The target is an ArnR1-like winged helix-turn-helix domain-containing protein from Candidatus Lokiarchaeota.

Target sequence: MVFNFPLQNSLTILNILIGYRILIFEDLIGLLKKKGFKDTLAVLINQKDYKTDRHTFYNELNKFSYYNSFFRVKEELIKKGLIVIENTTKVKTIRLTEKGLEVYNKLNEINDMIKK

Starting nanobody binder, numbered sequentially along the chain: QVQLQESGGGLVQPGGSLRLSCAASGFTFKFYFMGWVRQAPGEGREWVSAIDPDEVIIYYADSVKGRFTIARDNVKNTLYLLMDSLKSDDTAVYYCARVLKFNPDTGFQVDYWGQGTQVTVSS

Predicted starting complex, target first:
């Protein structure tokens, strides 16, 4: 595929490249700004197999936060594939996905890199 | 501005039924546990029931289990309490509440209450 961008479009190419980097950081920054993202990770990372029933999840969350912090982010975390929720008659669970765990691990690596 | 408006209270005989409604506005209803709290004359407030936004986790006080049913409609932003087999001990002002979290020692922590609706169970 050949991209043909005339000289008068140089600013457009630069804006696309800058926009691409901003979009990458924008998704991450957007998640990091949401208390519910941190709160949800904090609960699930400490559970066996990163999974727990909904009642236990709420009890653990309420040790340091409120229910609504989770519900503000729930749909986004599911859509981004970071958590899975099962709500059947017999099974009411929430789990950190492999993608969610990988995101957590990489954020820890980044955090360790910027410490003393 | 958070508003919670209860309705559906009244005078009923023992064994009767009532359906309470709570219209919510001024916040994103589907993000919150919602609950019912009641206050009998001369007594403190007592939690009755609560329901999570996904309608998966429901709490009932022991005194109302099997007789009361909590429900919510996240499209209409409305909370309900269906009260069956009413007893004189159920006489109270019933409040719609926005629930922040559960505390085992004090029940649900609530940040907003409605104005309440009177339920009177009397012969």
């Amino acid at each position: 595929m050949v991209f043909n961008f005339p000289l008068q479009n140089s600013l457009t190419i630069l804006n696309i490249l800058i926009g691409y980097r901003i979009l990458i950081f924008e998704d991450l920054i957007g998640l990091l700004k949401k208390k519910g993202f941190k709160d949800t990770l904090a609960v699930l990372i400490n559970q066996k197999d990163y999974k727990t029933d909904r009642h236990t999840f709420y009890n653990e969350l309420n040790k340091f936060s409120y229910y609504n912090s989770f519900f503000r982010v729930k749909e986004e975390l599911i859509k981004k594939g970071l958590i899975v929720i099962e709500n059947t008659t017999k099974v009411k669970t929430i789990r950190l996905t492999e993608k969610g765990l990988e995101v957590y691990n990489k954020l820890n690596e980044i955090n360790d890199m910027i410490k003393k | 501005q958070v508003q919670l408006q209860e309705s559906g209270g009244g005078l009923v005989q023992p064994g009767g039924s009532l359906r309470l409604s709570c219209a919510a506005s001024g916040f994103t209803f589907k993000f919150y546990f919602m609950g019912w709290v009641r206050q009998a004359p001369g007594e403190g407030r007592e939690w009755v029931s609560a329901i999570d936004p996904d309608e998966v986790i429901i709490y009932y006080a022991d005194s109302v289990k099997g007789r009361f049913t909590i429900a919510r409609d996240n499209v209409k932003n409305t909370l309900y309490l269906l009260m069956d087999s009413l007893k004189s001990d159920d006489t109270a002002v019933y409040y719609c509440a926005r629930v922040l979290k559960f505390n085992p020692d004090t029940g649900f922590q609530v940040d907003y209450w409605g104005q309440g609706t009177q339920v009177t169970v009397s012969s």

All structures and binding outcomes here are computed rather than measured, so they may be mistaken.

## Variant 1: p.Asp52Asn

Binder Asp52, in CDR2, forms a salt bridge with target Arg54 and both touches and hydrogen-bonds to target Tyr58. By prediction, p.Asp52Asn probably impairs binding severely, so the starting design remains the running best.

No reliable pose emerges. Asparagine keeps aspartate's shape but drops its charge, suggesting that this binding arrangement depends on the salt bridge.

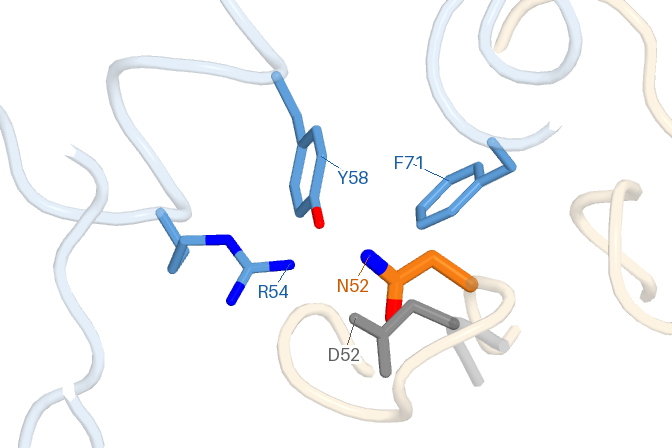
The p.Asp52Asn change, with the old side chain in gray, the new one in orange, and target Arg54, Tyr58 and Phe71 in blue. Each close-up shows one of several predicted models, with close polar atoms joined by dashes; the text follows the consensus of the predictions, so the two can differ.

## Variant 2: p.Gln109Glu

Binder Gln109, in CDR3, only grazes target Tyr66. The binder with p.Gln109Glu is predicted to bind more avidly than the running best, and the change is carried forward.

Glu109 makes the same marginal contact. The added negative charge may help, but the contacts do not explain the gain.

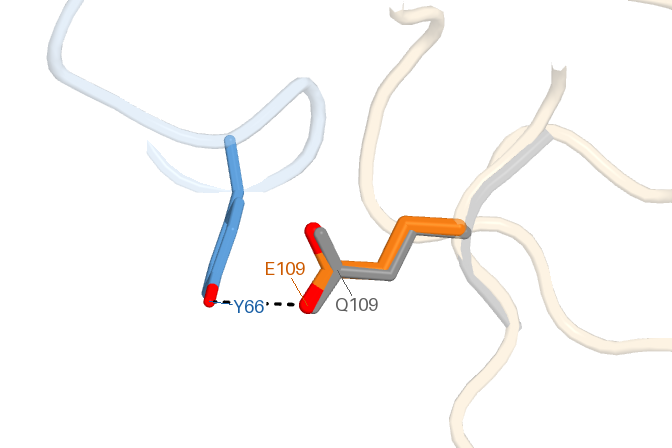
The p.Gln109Glu change beside target Tyr66.

## Variant 3: p.Ile57Met/p.Phe108Met

Binder Ile57, in CDR2, rests against target Arg54, His55 and Tyr58, while Phe108 in CDR3 brushes target Tyr67. For this variant, predicted affinity falls relative to the running best, and both changes are dropped.

Met57 keeps the same partners, but Met108 has no lasting contact. Binder Tyr59 and Val99 lose packing, and binder Lys101 and Phe102 rearrange their contacts around target Asn62 and Tyr67. Flexible methionines may support the loops less well, though either change could be responsible.

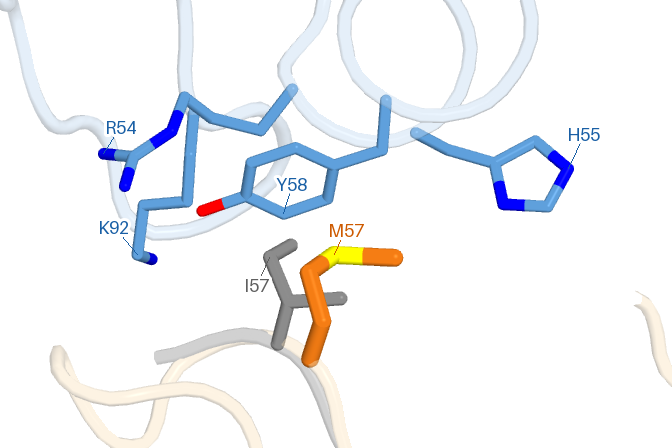
The p.Ile57Met change with target Arg54, His55, Tyr58 and Lys92.

## Variant 4: p.Asp52Asn

With Glu109 in place, binder Asp52 still pairs with target Arg54 and hydrogen-bonds to target Tyr58. Given p.Asp52Asn, the variant is expected to fall far short of the running best in binding, and it is set aside.

Again the complex cannot be modelled with confidence, which fits a need for the charge while position 52 engages target Arg54.

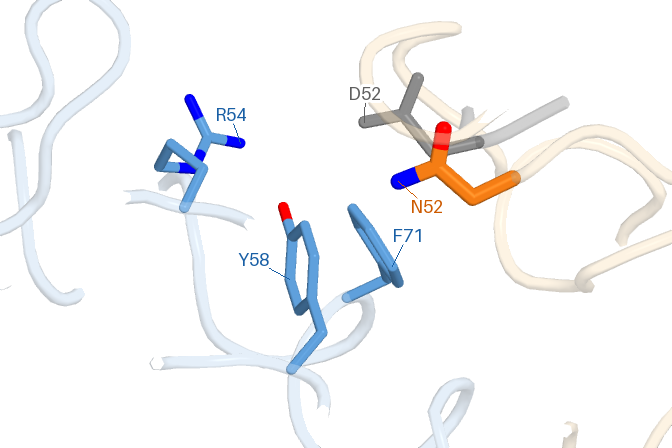
The p.Asp52Asn change near target Arg54, Tyr58 and Phe71.

## Variant 5: p.Tyr32Asn/p.Pro53Met

Binder Tyr32, in CDR1, touches target Asn68 and hydrogen-bonds to target Arg72. Binder Pro53, in CDR2, sits against target Phe71. This variant's computed affinity appears much lower than that of the running best, and neither change is kept.

There is no dependable pose to inspect. Losing the aromatic ring, proline's restraint on the backbone, or both could unsettle the fit against this target helix.

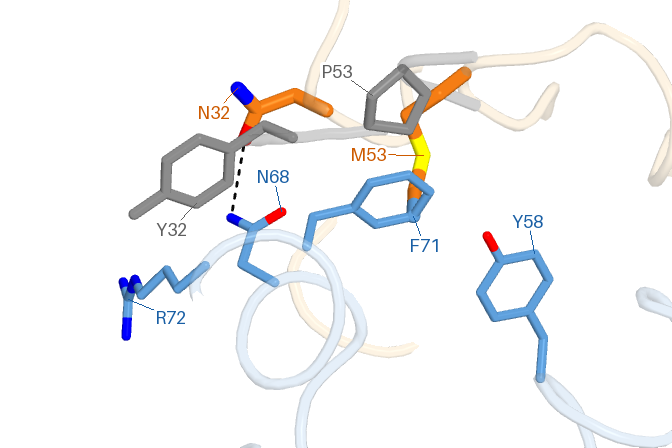
The p.Tyr32Asn/p.Pro53Met changes with target Tyr58, Asn68, Phe71 and Arg72.

## Variant 6: p.Phe33Ala/p.Leu100Pro

Binder Phe33, in CDR1, lies among target Tyr58, Tyr67 and Phe71. Binder Leu100, in CDR3, touches target Tyr66 and shares a backbone hydrogen bond with target Tyr67. Together, the changes probably improve binding as modelled, and this variant becomes the running best.

Ala33 touches only Tyr67, Pro100 keeps leucine's contacts, and the pose shifts. Binder Phe31 gains packing and a backbone hydrogen bond with target Asn68, while binder Tyr32 loses its bond to target Arg72. Binder Asp52 gives up its salt bridge and hydrogen bond and settles against target Tyr67. Alanine may make room for this reseating while proline stiffens CDR3, but neither is tested alone.

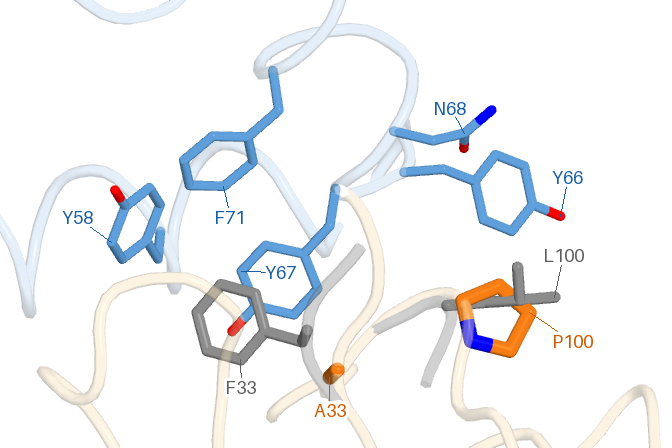
The p.Phe33Ala/p.Leu100Pro changes with target Tyr58, Tyr66, Tyr67, Asn68 and Phe71.

## Variant 7: p.Lys101Ser

Binder Lys101, in CDR3, lies against target Asn62 and Tyr66. The binder with p.Lys101Ser should, by prediction, bind far less avidly than the running best, so lysine stays.

Ser101 reaches only Tyr66, and binder Pro104 loses its packing against target Asn62 and Lys63. New contacts elsewhere, including a salt bridge from binder Lys30 to target Glu75, do not compensate. Lysine's length or charge likely helps seat CDR3 here.

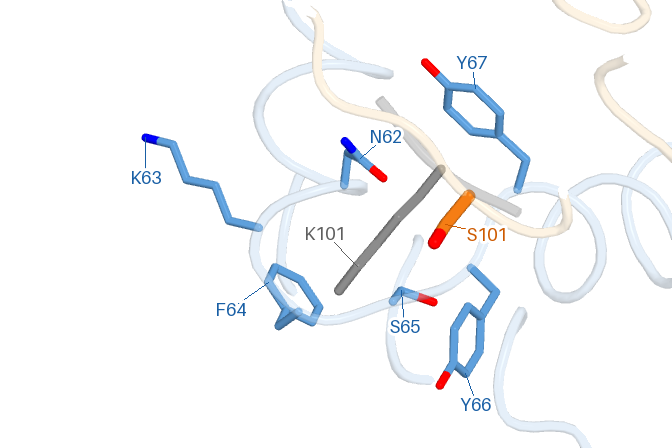
The p.Lys101Ser change along target residues Asn62 to Tyr67.

## Variant 8: p.Phe31Met/p.Asn103Ser

Binder Phe31, in CDR1, nestles against target Asn68, Phe71 and Arg72, while Asn103 in CDR3 skims target Asn62 and Lys63. For this variant, modelled affinity falls steeply relative to the running best, and the pair is discarded.

Met31 keeps the same partners, and Ser103 stays peripheral. Binder Pro104 loses packing, although binder Ile57, Phe102 and Asp105 gain contacts. Methionine may be a poor substitute for a flat ring beside target Phe71, but this variant cannot separate the two changes.

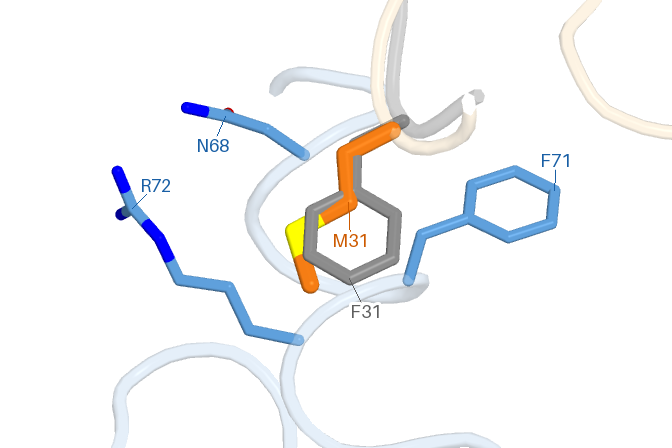
The p.Phe31Met change with target Asn68, Phe71 and Arg72.

## Variant 9: p.Phe31Val/p.Pro104Ser

Binder Phe31 contacts target Asn68, Phe71 and Arg72, and Pro104 in CDR3 contacts target Asn59, Asn62 and Lys63. Given these changes, the variant is expected to fall well short of the running best in binding, and it is not retained.

Val31 keeps phenylalanine's partners with a smaller surface, while Ser104 merely brushes Asn59. Thinner packing at either site could account for the loss.

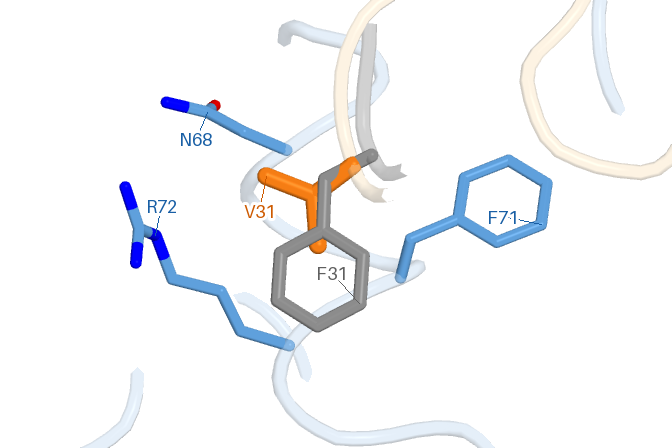
The p.Phe31Val change with target Asn68, Phe71 and Arg72.

## Variant 10: p.Asp52Tyr/p.Glu109Asp

Binder Asp52 now rests on target Tyr67, and binder Glu109 lightly touches target Tyr66. Seemingly, this variant's predicted affinity is far lower than that of the running best, so both changes are dropped.

No trustworthy pose results. A bulky tyrosine might crowd the target's aromatic residues, though shortening the acid at 109 could also matter.

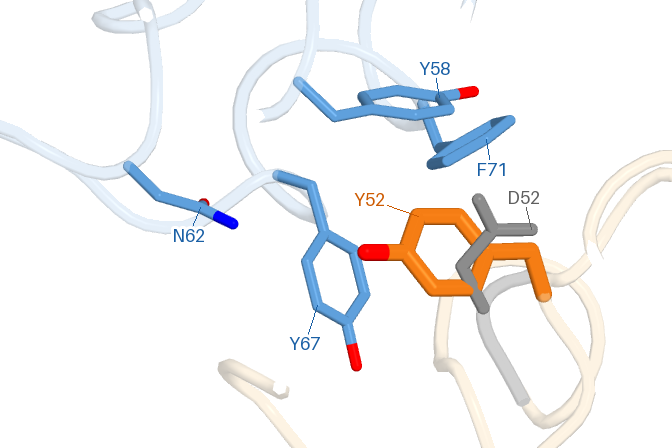
The p.Asp52Tyr change with target Tyr58, Asn62, Tyr67 and Phe71.

## Variant 11: p.Ile57Val/p.Lys101Asn

Binder Ile57 touches target His55, and binder Lys101 touches target Asn62 and Tyr66. The pair probably impairs binding greatly, according to the prediction, and the running best stands.

Val57 adds target Tyr58, while Asn101 adds target Tyr67 and a hydrogen bond to the backbone of target Ser65. Yet binder Pro104 loses packing, as it does with p.Lys101Ser. That parallel suggests short, neutral residues cannot replace the lysine, although valine may contribute.

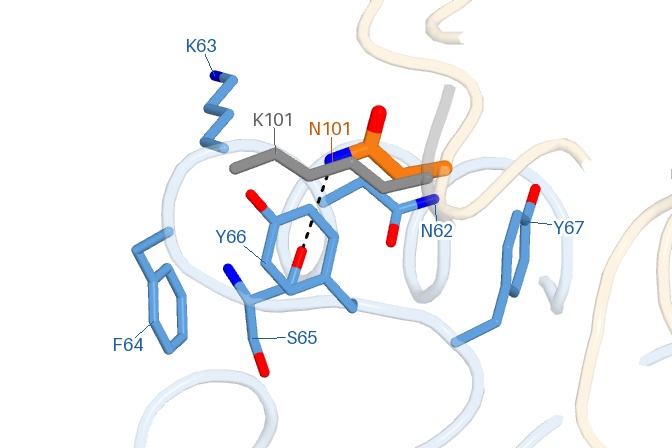
The p.Lys101Asn change along target residues Asn62 to Tyr67.

## Variant 12: p.Phe31Asp/p.Val56Phe

Binder Phe31 meets target Asn68, Phe71 and Arg72, while Val56 in CDR2 meets target Arg54, His55 and Tyr58. The binder with both changes is predicted to bind much less avidly than the running best and is set aside.

Its placement is too uncertain to read contacts from. Putting a charge beside target Phe71 and crowding a ring into valine's space are both plausible costs.

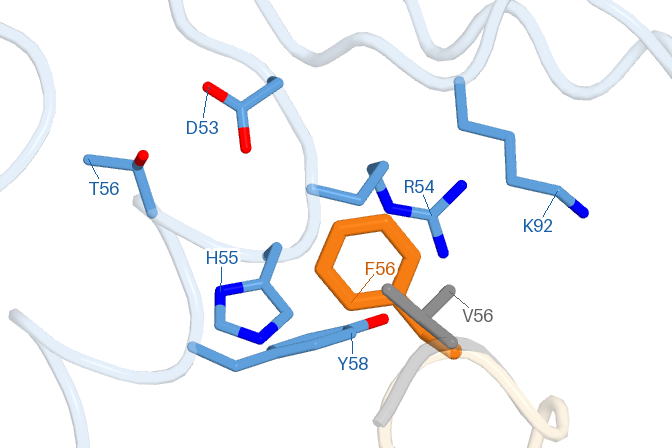
The p.Val56Phe change, laid onto the earlier design's pose, with target Arg54, His55, Tyr58 and Lys92.

## Variant 13: p.Asp52Asn/p.Asn103Ser

Binder Asp52 sits against target Tyr67, and binder Asn103 grazes target Asn62 and Lys63. For this variant, predicted affinity rises relative to the running best, and both changes are carried forward.

Asn52 keeps the Tyr67 contact, and Ser103 skims target Asn59 and Asn62. Binder Pro104 loses packing, but binder Asp105 gains a salt bridge to target Lys63, the Phe102 backbone bonds to target Asn62, and Ile57 reaches target Tyr58. These shifts also appear in variant 8, pointing to Ser103 as their source, though either change could drive the gain. Asn52 is probably tolerated now because the salt bridge it would have broken disappears in variant 6.

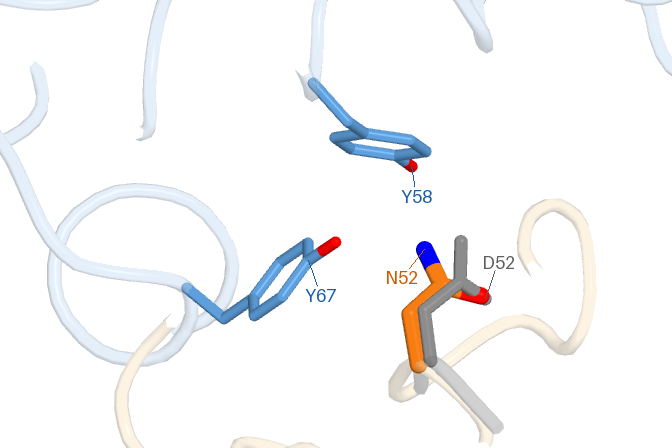
The p.Asp52Asn change with target Tyr58 and Tyr67.

## Variant 14: p.Val99Tyr/p.Glu109Tyr

In the binder's CDR3, Val99 just reaches target Tyr67, and Glu109 now touches and hydrogen-bonds to target Tyr66. Given two tyrosines, the variant is expected to trail the running best in binding by a wide margin, and neither is kept.

The pose shifts, neither ring finds a stable target contact, and binder Asp105 loses its salt bridge. The extra bulk may displace CDR3.

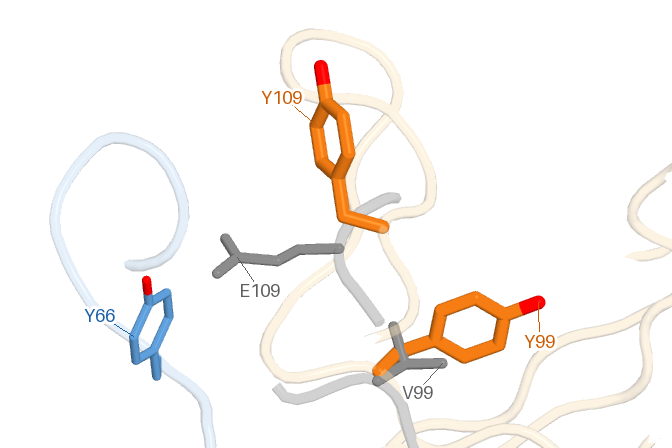
The p.Val99Tyr/p.Glu109Tyr changes with target Tyr66.

## Variant 15: p.Asn52Ala/p.Pro104Leu

Binder Asn52 rests on target Tyr67, while binder Pro104 now only brushes target Asn59. This variant's computed affinity seems far lower than that of the running best, so it is discarded.

Ala52 still touches Tyr67, but Leu104 has no persistent contact and the salt bridge to target Lys63 disappears. Proline may shape the loop that positions binder Asp105, and losing the polar group at 52 could also cost something.

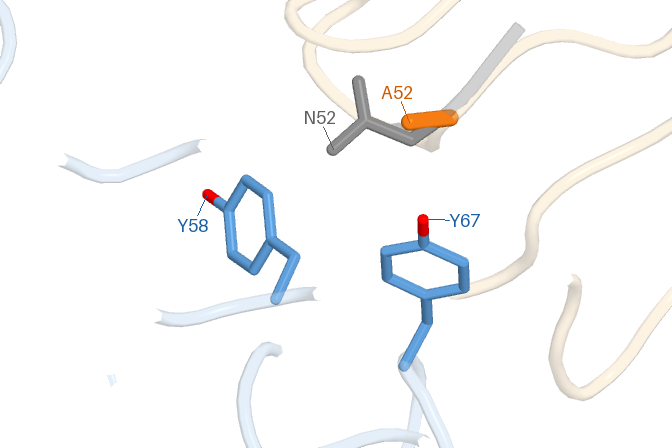
The p.Asn52Ala change with target Tyr58 and Tyr67.

## Variant 16: p.Phe31Asp

Binder Phe31 lies against target Asn68, Phe71 and Arg72 and shares a backbone hydrogen bond with Asn68. On its own, p.Phe31Asp probably impairs binding in the model, so phenylalanine stays.

Asp31 retains all these contacts, so they do not explain the loss. A broad nonpolar ring likely suits this surface better than a small acid, even with target Arg72 nearby.

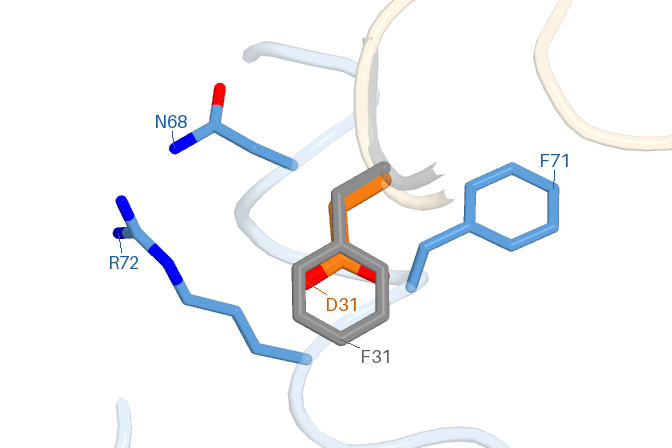
The p.Phe31Asp change with target Asn68, Phe71 and Arg72.

## Variant 17: p.Pro53Trp/p.Thr106Tyr

Binder Pro53 fits against target Tyr67 and Phe71, and Thr106 in CDR3 grazes target Asn62 and Lys63. The binder with these changes is expected to bind far less avidly than the running best, and both are dropped.

No convincing pose is found. Position 53 may need a compact, rigid residue, consistent with variant 5, though it is never changed alone.

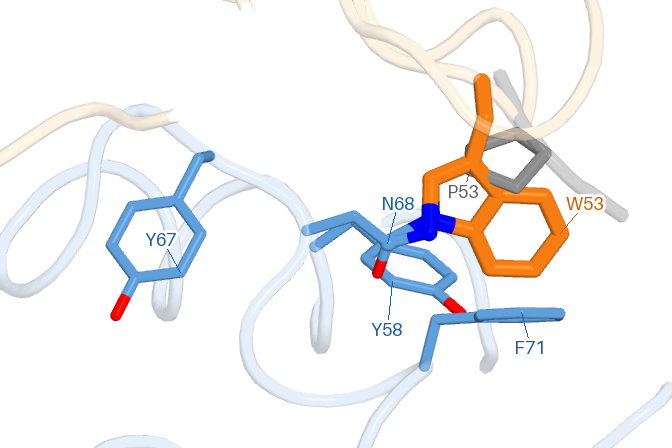
The p.Pro53Trp change with target Tyr58, Tyr67, Asn68 and Phe71.

## Variant 18: p.Pro100Tyr/p.Phe102Met

Binder Pro100 touches target Tyr66 and bonds backbone to backbone with target Tyr67. Binder Phe102 touches Tyr67, and its backbone bonds to target Asn62. For this variant, predicted affinity falls sharply, leaving the running best in place.

Both new residues keep those contacts, but binder Asp105 loses target Lys63 and binder Glu109 loses target Tyr66. The cost may therefore come from reshaping the rest of CDR3.

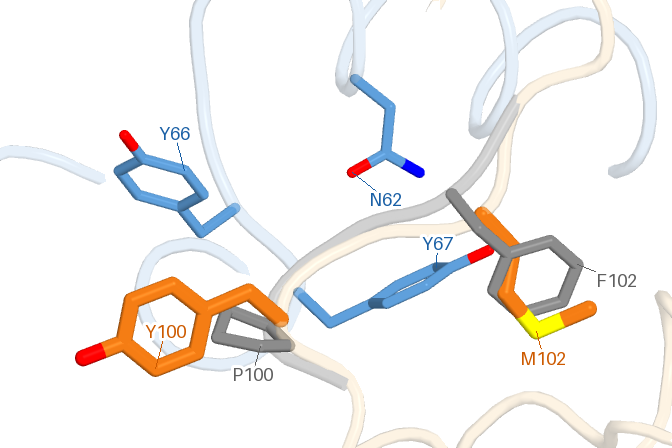
The p.Pro100Tyr/p.Phe102Met changes with target Asn62, Tyr66 and Tyr67.

## What this target wants

The overall best is variant 13, which carries p.Phe33Ala/p.Asp52Asn/p.Leu100Pro/p.Asn103Ser/p.Gln109Glu. It is predicted to bind far better than the starting design, with a confidently modelled interface.

Final sequence: QVQLQESGGGLVQPGGSLRLSCAASGFTFKFYAMGWVRQAPGEGREWVSAINPDEVIIYYADSVKGRFTIARDNVKNTLYLLMDSLKSDDTAVYYCARVPKFSPDTGFEVDYWGQGTQVTVSS

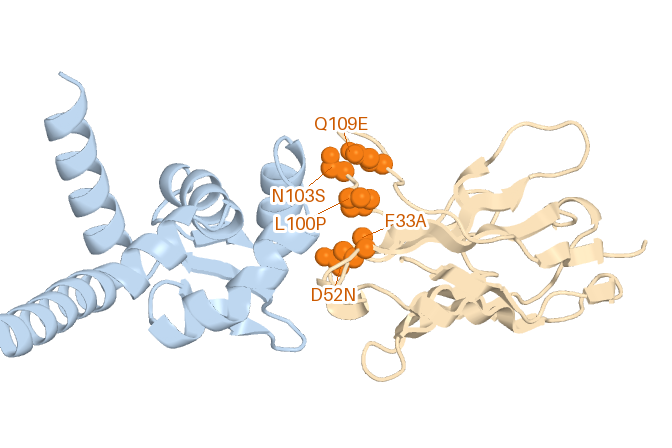
The whole final complex, with the target in pale blue, the binder in pale orange, and side chains that differ from the start as orange spheres.

The predictions favor a binder that fits closely around target Tyr58, Tyr66, Tyr67 and Phe71. In CDR1, that means aromatic Phe31 and a small Ala33, the latter tested together with Pro100. In CDR2, they favor a small polar residue at 52, compact Pro53, and aliphatic Val56 and Ile57, with binder Asp54 pairing with target Arg54. Position 52 appears to need a negative charge only in the pose where it meets that arginine itself.

In CDR3, the favored design uses Pro100 and Phe102 for packing and backbone hydrogen bonds, long Lys101 against target Asn62 and Tyr66, and Ser103 and Pro104 leading into the Asp105 salt bridge with target Lys63. Binder Glu109 adds a hydrogen bond to target Tyr66.

The predictions argue against shortening binder Lys101 or removing the ring at 31. They also disfavor large aromatics at binder positions 52, 53, 56, 99, 100, 106 and 109, although that evidence comes entirely from paired changes.